The starting design is an antibody Fv modelled against an ArsR-family DNA-binding transcriptional regulator from Micrococcales, or possibly one domain of it. All structures and binding effects described here are computed, and none has been measured.

Target sequence: MIWSQSGKTREIDLQVRTLAHPGRSELRLDAVLSALSDPVRRQIVSQLADVPGEQACSAFQLPVSKSTSTHHFRVLREAGVIEQHYRGTAILNSLRAADLEAQFPGLLRAVLQAAIKEASATATAARPQAGQLNAEV

Starting design: VH: EVQLVESGGGLVKPGGSLRLSCAASGYDQYVPIFHWVRQAPGKGLEWIGYISIINGATHYNEKFKTRFTISVDKAKNSAYLQMNSLRAEDTAVYYCTRGLQFFKILLYWGQGTLVTVSS VL: DIQMTQSPSSLSASVGDRVTITCRASEDISNWLAWYQQKPGKVPKLLIYDASTLHTGVPSRFSGTGSGTDYTLTISSLQPEDVATYFCQQGKNYPWTFGQGTKLEIK

Here is the predicted structure of the unmutated complex.
Amino acid sequence: MIWSQSGKTREIDLQVRTLAHPGRSELRLDAVLSALSDPVRRQIVSQLADVPGEQACSAFQLPVSKSTSTHHFRVLREAGVIEQHYRGTAILNSLRAADLEAQFPGLLRAVLQAAIKEASATATAARPQAGQLNAEV
Amino acid sequence: EVQLVESGGGLVKPGGSLRLSCAASGYDQYVPIFHWVRQAPGKGLEWIGYISIINGATHYNEKFKTRFTISVDKAKNSAYLQMNSLRAEDTAVYYCTRGLQFFKILLYWGQGTLVTVSS
Amino acid sequence: DIQMTQSPSSLSASVGDRVTITCRASEDISNWLAWYQQKPGKVPKLLIYDASTLHTGVPSRFSGTGSGTDYTLTISSLQPEDVATYFCQQGKNYPWTFGQGTKLEIK
């Protein structure tokens, strides 16, 4: 840790924690596809896509441990799918949708379409429980 | 599977108020938005607005913004529609839906609750 | 608000017929168009989104086409269970708006 003189704001700029992100032109298809290949990471991306604005990591209810969640956010950030920055002690997340669309037109949409289709097919076809035909339609 | 049950409909006089409830059961990690949609008898569907269960963000059809308020109780996984200054033209079946903003669709629909505004 | 106009308002057809329903938007909606089916006494059900993407579990006889302001729902071979009212919905701009519906009946 590098200390500034007396800790004033100009010198504290060296202590502002930042998180590395690839620039728009540095996005790689294999990294983005790999980042989106995991259902927990697709859940994070779906929530960011559906709710505008930044979201703290605590706004996500994920089916994994906190340490595993931290790993998933890091994978998404390092691939360039999300942007993260500190606000106090919290990390705020947002989707890099404009960057993804500029470099890979239609990719994010196609992945999220497939995820919805897969989830719906699994729910429709999976394990019909005996007598569990409570059709609301 | 996500199921939605609306309640609170009934007969109310013009100028009255009514609060509709939508209880969601089941979980779908991809569908965090409640919408309200209504269908007057013999008419088409009319979008009222939405609320996000994640952060409480709302958006209203301007037609209803001054009289209708959407709210959510995250702990109960429920959404609400407060309707004030009701008029005869507000007579409709009111649907709670869960939809996706990214794809601009309404995916899960409740059975609806009838609101009748009549003298 | 974006106005959605469906035609026809009602339609009678025979089992096995090819049925088409059209939906016209008052301005370009860039394929942000969904189709819903509402069977008598039932709630609406999503059929198609993105103008042409078939929702899971929807029979393959349903298809959607179109772009810009003009969109079409097609049932390639009408079945008795397809008796319903069909609605289009645009999602380009709030408020989301629906066509007035097309009531489909069997002759």

Binder residues are prefixed HC (heavy chain) or LC (light chain) and numbered sequentially along each chain; unprefixed residues belong to the target. CDR-H3 rests against the helix carrying L108, R109, L112, Q113 and I116, while its backbone hydrogen-bonds to D50. CDR-H1 and CDR-H2 gather around V51, and the light chain meets R109 and Q113. Each variant is compared with the parent, the best design up to that point.

## Variant 1

HC F103→L/LC L54→K pairs a CDR-H3 ring that packs against R109, L112, Q113 and I116 with a CDR-L2 position lacking stable contact. Predicted affinity decreases. The leucine reaches only Q113 and the lysine engages nothing, so reduced coverage of the helix is the likelier cause.

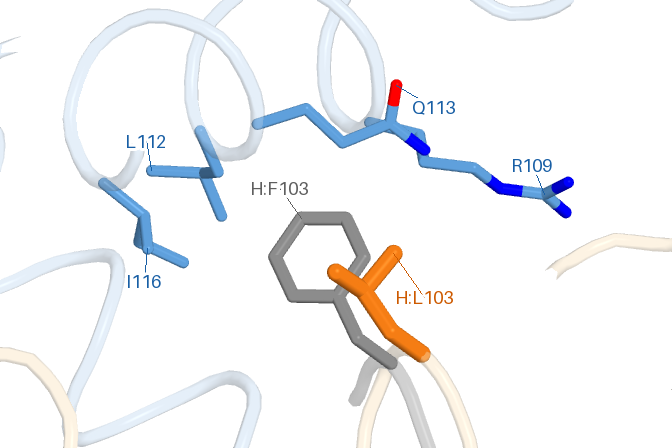
HC F103→L beside R109, L112, Q113 and I116, with the old side chain gray, the new one orange and target residues blue. Each close-up shows one of several predicted models, with close polar atoms joined by dashes; the text counts only contacts that most of the models share.

## Variant 2

In HC Y27→D/HC F102→V/HC F103→H/LC D50→E, only HC Y27 starts outside the interface. HC F102 lies against A49, L108, R109 and L112, HC F103 covers the adjoining helix surface, and LC D50 forms a salt bridge with R109. Predicted affinity decreases sharply, and no reliable pose emerges. Losing both phenyl rings plausibly strips the hydrophobic core, although the individual effects cannot be separated.

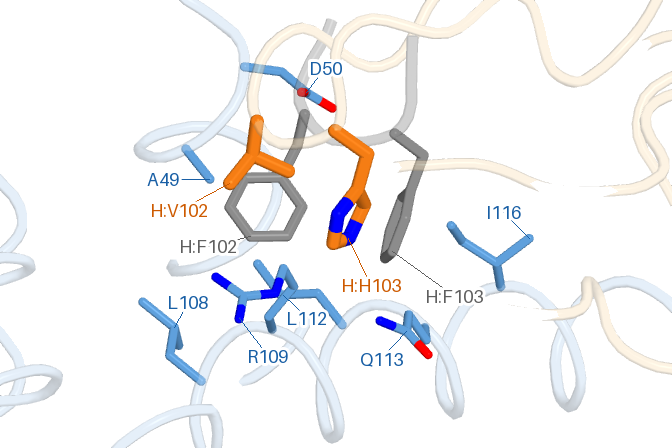
HC F102→V/HC F103→H near A49, D50, L108, R109, L112, Q113 and I116.

## Variant 3

HC Y30→V/HC N55→I/HC F102→I replaces a tyrosine resting on Q43, an asparagine grazing V51 and P52, and the ring beside L112. The result is a large decrease in predicted affinity. The complex cannot be placed with confidence; perhaps branched aliphatic groups cannot fill the space the aromatics occupied.

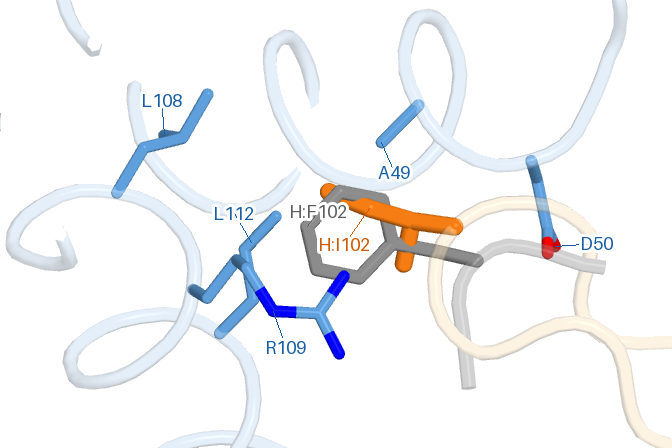
HC F102→I with A49, D50, L108, R109 and L112.

## Variant 4

HC Q101→G/LC W32→Y alters a glutamine that packs against D50 and bonds to it through the backbone, and a tryptophan lying on R109. Predicted affinity increases, making this the parent. The glycine keeps the backbone bond, while LC Y32 has no persistent contact. In a shifted pose, HC Y30 bonds to the A59 backbone and LC T56 reaches K117. Smaller side chains may let the Fv settle differently.

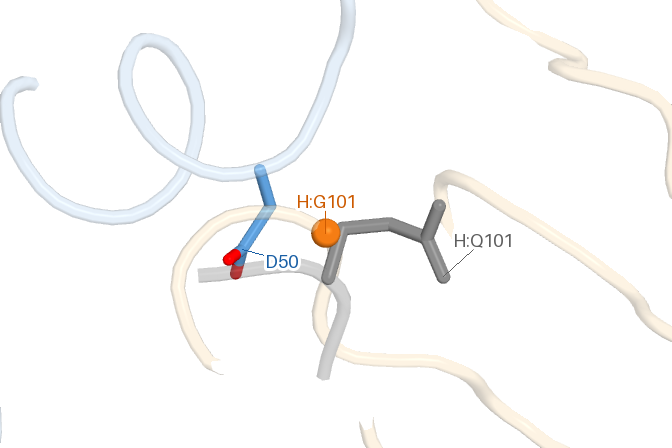
HC Q101→G next to D50.

## Variant 5

HC Q29→P/HC I33→Q/HC I54→T changes a noncontacting glutamine and two isoleucines on V51, the second also touching Q55 and A59. Here predicted affinity decreases. The pose moves, with HC P29 against A119, HC Q33 bonded to D50 and HC T54 against Q47. These gains apparently fail to offset lost packing on V51 and the broken bond from HC Y30 to A59.

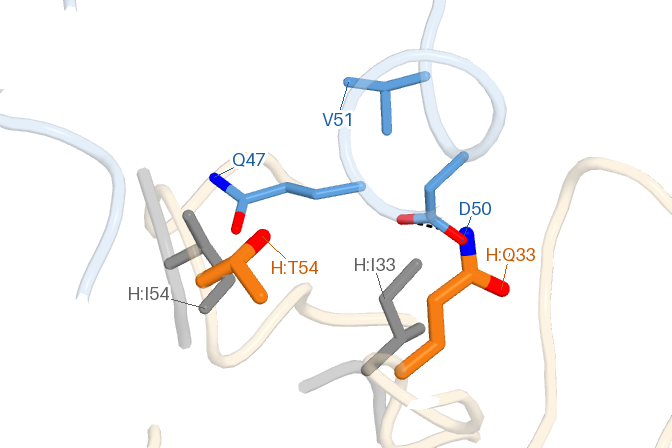
HC I54→T/HC I33→Q near Q47, D50 and V51, with the old binder laid onto the new pose.

## Variant 6

HC P32→H acts alone on a CDR-H1 proline that contacts V51. With predicted affinity increasing, the histidine is carried forward. It spans Q47 and V51, and a shift in pose brings HC Y30 against S46, I116 and A119. The larger, polar ring probably suits the glutamine, and removing proline may free the loop.

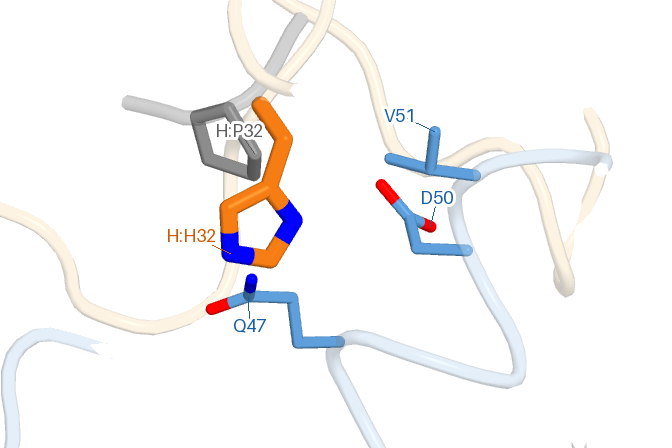
HC P32→H among Q47, D50 and V51.

## Variant 7

HC F102→N/LC L54→M replaces the ring now on A49, R109 and L112, together with a leucine free of stable contacts. Predicted affinity decreases. The methionine stays unengaged; the asparagine has backbone bonds to D50 and R109 but packs only against A49. Hydrogen bonding seems a poor exchange for covering L112.

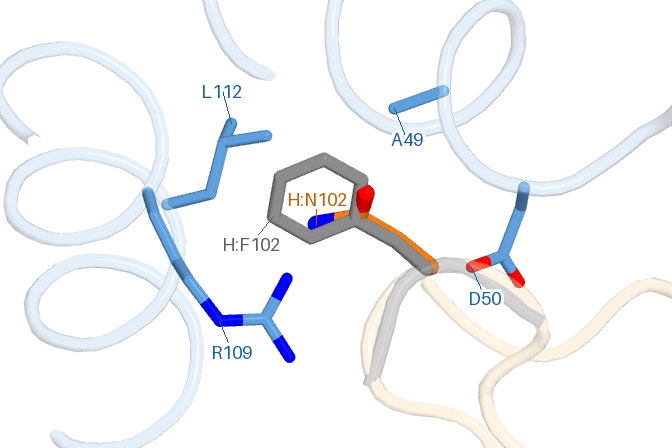
HC F102→N with A49, D50, R109 and L112.

## Variant 8

HC I33→Q/HC I54→T/HC L100→I/LC W96→F revisits two earlier substitutions and adds two more. HC I33 skims D50 and V51, HC I54 contacts Q47, V51 and Q55, HC L100 brushes D50 and I116, and LC W96 has no lasting contact. An increase in predicted affinity establishes a new parent.

HC Q33 bonds to the D50 backbone, HC T54 bonds to Q47, and HC I100 packs against I116; LC F96 remains unengaged. The pose adjusts, allowing HC Q29 to bond to the P39 backbone and HC Y30 to R42. The contrast with variant 5 suggests that the polar pair depends on its surroundings, which now include HC H32, HC I100 and an intact HC Q29.

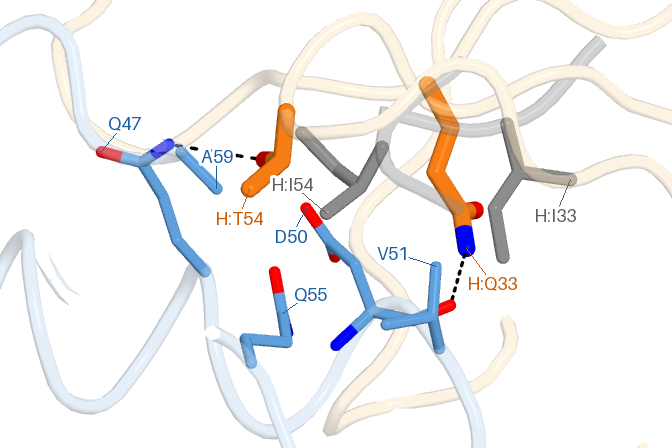
HC I54→T/HC I33→Q near Q47, D50, V51, Q55 and A59.

## Variant 9

HC D28→N/HC Y30→W/HC F102→Y/LC D50→G involves an aspartate grazing A119 and S120, the tyrosine bonded to R42, the ring on L108 and L112, and the aspartate bonded to R109 and Q113. Predicted affinity decreases steeply. Both new aromatics pack extensively in a shifted pose, but the side-chain bond to R42 disappears and the glycine scarcely reaches R109. Lost polar anchors are a likely explanation.

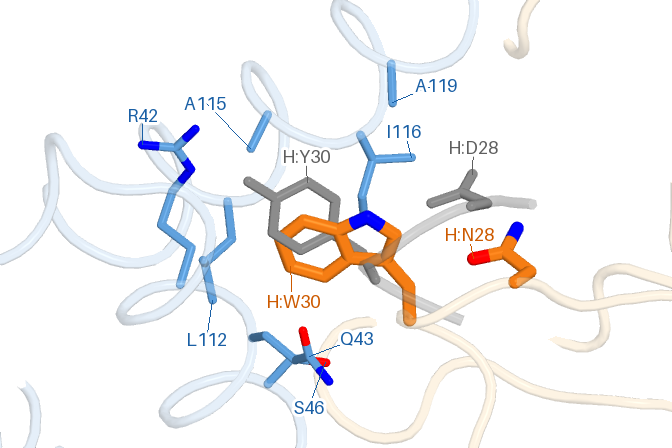
HC Y30→W/HC D28→N with R42, Q43, S46, L112, A115, I116 and A119.

## Variant 10

HC G26→A/HC Y50→N/HC F103→N changes a noncontacting glycine, a tyrosine bonded to the D50 backbone, and the ring spanning R109 to I116. A large decrease in predicted affinity follows. HC A26 and HC N50 hold no contacts, HC N103 only brushes Q113 and I116, and HC Y30 leaves R42 as the pose moves. Asparagine is probably too short for either aromatic's role.

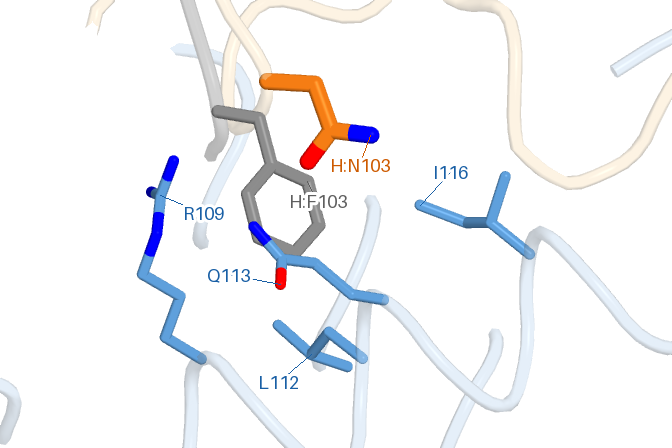
HC F103→N facing R109, L112, Q113 and I116.

## Variant 11

HC Q29→R/HC N55→Y/HC F103→L/LC Y49→P replaces, respectively, the partner of the P39 backbone, a contact with V51, the ring along the helix, and a framework tyrosine on Q113 and I116. Predicted affinity again decreases markedly. The arginine moves to Q43, HC Y55 finds no partner, and the leucine misses L112. The proline makes only glancing contact and may distort the adjacent loop, since LC D50 loses its salt bridge and LC T53 its bond to Q113.

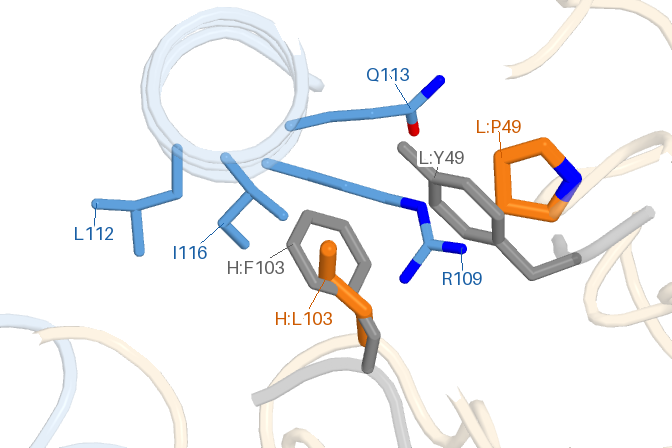
HC F103→L/LC Y49→P along R109, L112, Q113 and I116.

## Variant 12

HC D28→N/HC Q29→F/HC H32→P/HC I100→L alters residues that respectively graze A119 and S120, bond to P39, cover Q43 and Q47, and pack against I116. Predicted affinity decreases substantially. The phenylalanine lies on Q43, while the restored proline and leucine both meet D50. The displaced Fv loses its bonds to P39, R42 and Q47, suggesting that they depend on a precise loop arrangement.

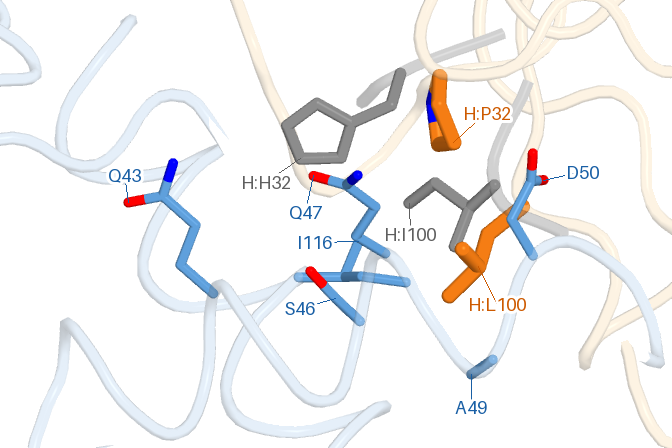
HC H32→P/HC I100→L near Q43, S46, Q47, A49, D50 and I116.

## Variant 13

HC H32→P/HC Q33→A/HC T54→V/LC H55→Q removes the histidine on Q43 and Q47, the side chains bonded to D50 and Q47, and a marginal contact with S120. The decrease in predicted affinity is large. Proline packs against D50, alanine hardly reaches it, and LC Q55 is unengaged. Valine still touches Q47 but lacks threonine's hydroxyl. Bonds to P39 and R42 also vanish as the pose shifts, consistent with a cooperative polar network.

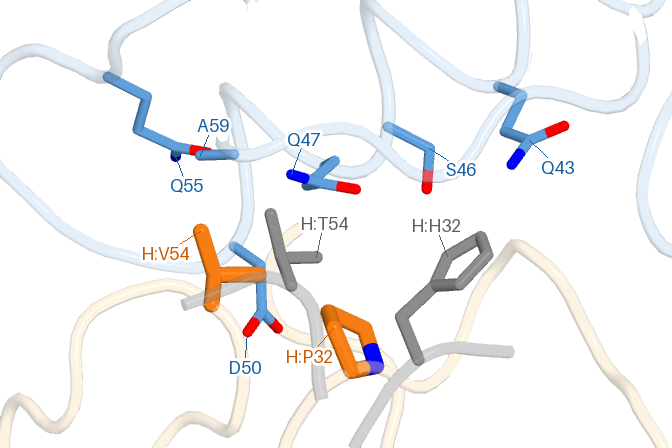
HC T54→V/HC H32→P with Q43, S46, Q47, D50, Q55 and A59.

## Variant 14

HC Y108→F deletes the hydroxyl from a residue in slight contact with S120. Predicted affinity is essentially unchanged, and the parent stands. The phenylalanine has no stable contact, and although some hydrogen bonds rearrange elsewhere, the hydroxyl appears to contribute little.

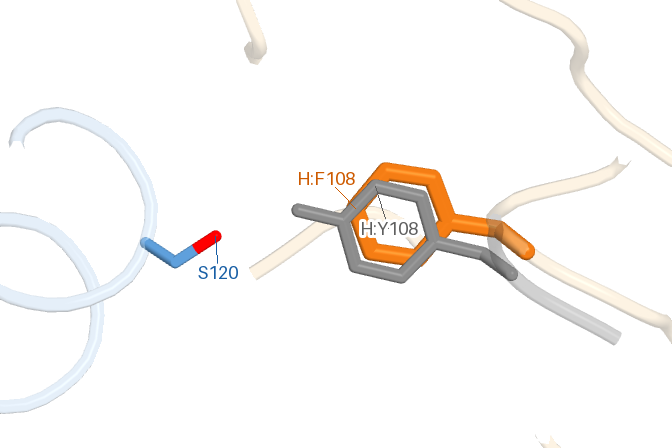
HC Y108→F near S120.

## Variant 15

LC S30→D/LC H55→E/LC P95→L combines two noncontacting positions with the histidine that skims S120. Predicted affinity increases, and all three substitutions are retained. The glutamate hydrogen-bonds to S120, while the other two remain unengaged; elsewhere, HC T54 gains F60 and HC H59 gains P52. A carboxylate suits the serine hydroxyl, though its contribution is not isolated.

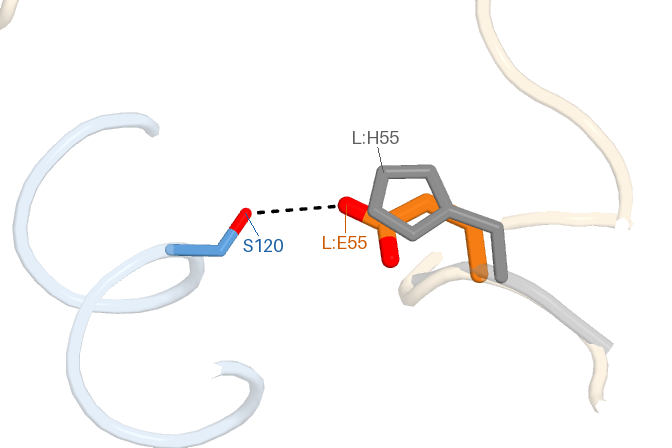
LC H55→E beside S120.

## The final design and the target's preferences

Variant 15 is the best design overall, with a confidently modelled interface and far higher predicted affinity than the start. It carries HC P32→H/HC I33→Q/HC I54→T/HC L100→I/HC Q101→G and LC S30→D/LC W32→Y/LC H55→E/LC P95→L/LC W96→F.

Final design: VH: EVQLVESGGGLVKPGGSLRLSCAASGYDQYVHQFHWVRQAPGKGLEWIGYISITNGATHYNEKFKTRFTISVDKAKNSAYLQMNSLRAEDTAVYYCTRGIGFFKILLYWGQGTLVTVSS VL: DIQMTQSPSSLSASVGDRVTITCRASEDIDNYLAWYQQKPGKVPKLLIYDASTLETGVPSRFSGTGSGTDYTLTISSLQPEDVATYFCQQGKNYLFTFGQGTKLEIK

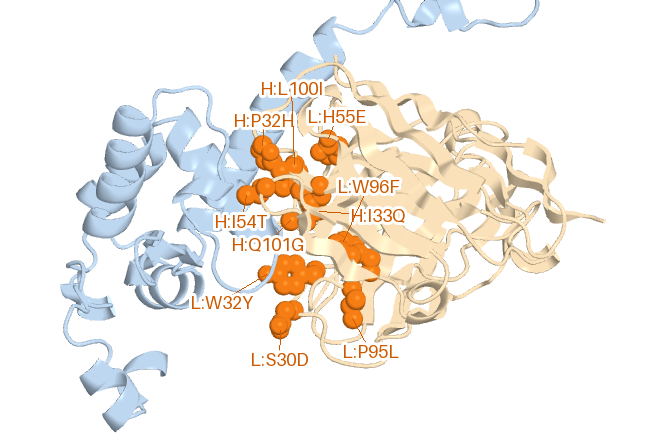
The whole final complex, with the target pale blue, the binder pale orange and side chains that differ from the start as orange spheres.

The predictions favor an aromatic core with polar contacts around it. Phenylalanines at HC 102 and HC 103 cover the helix from L108 to I116, supported by HC I100 and LC Y49. On the light chain, LC D50 complements R109 and Q113, and LC E55 accepts a bond from S120. On the heavy chain, HC Y30 spans two helices and bonds to R42, HC H32 covers Q43 and Q47, and HC Q29, HC Q33, HC Y50 and HC T54 supply hydrogen bonds to P39, D50 and Q47. Glycine suffices at HC 101, where the backbone binds D50.

The predictions disfavor smaller or aliphatic replacements for the core rings, proline at HC 32 or LC 49, and removal of the polar anchors. Most of these preferences rest on combined substitutions; the advantage of histidine over proline at HC 32 is the one gain shown in isolation.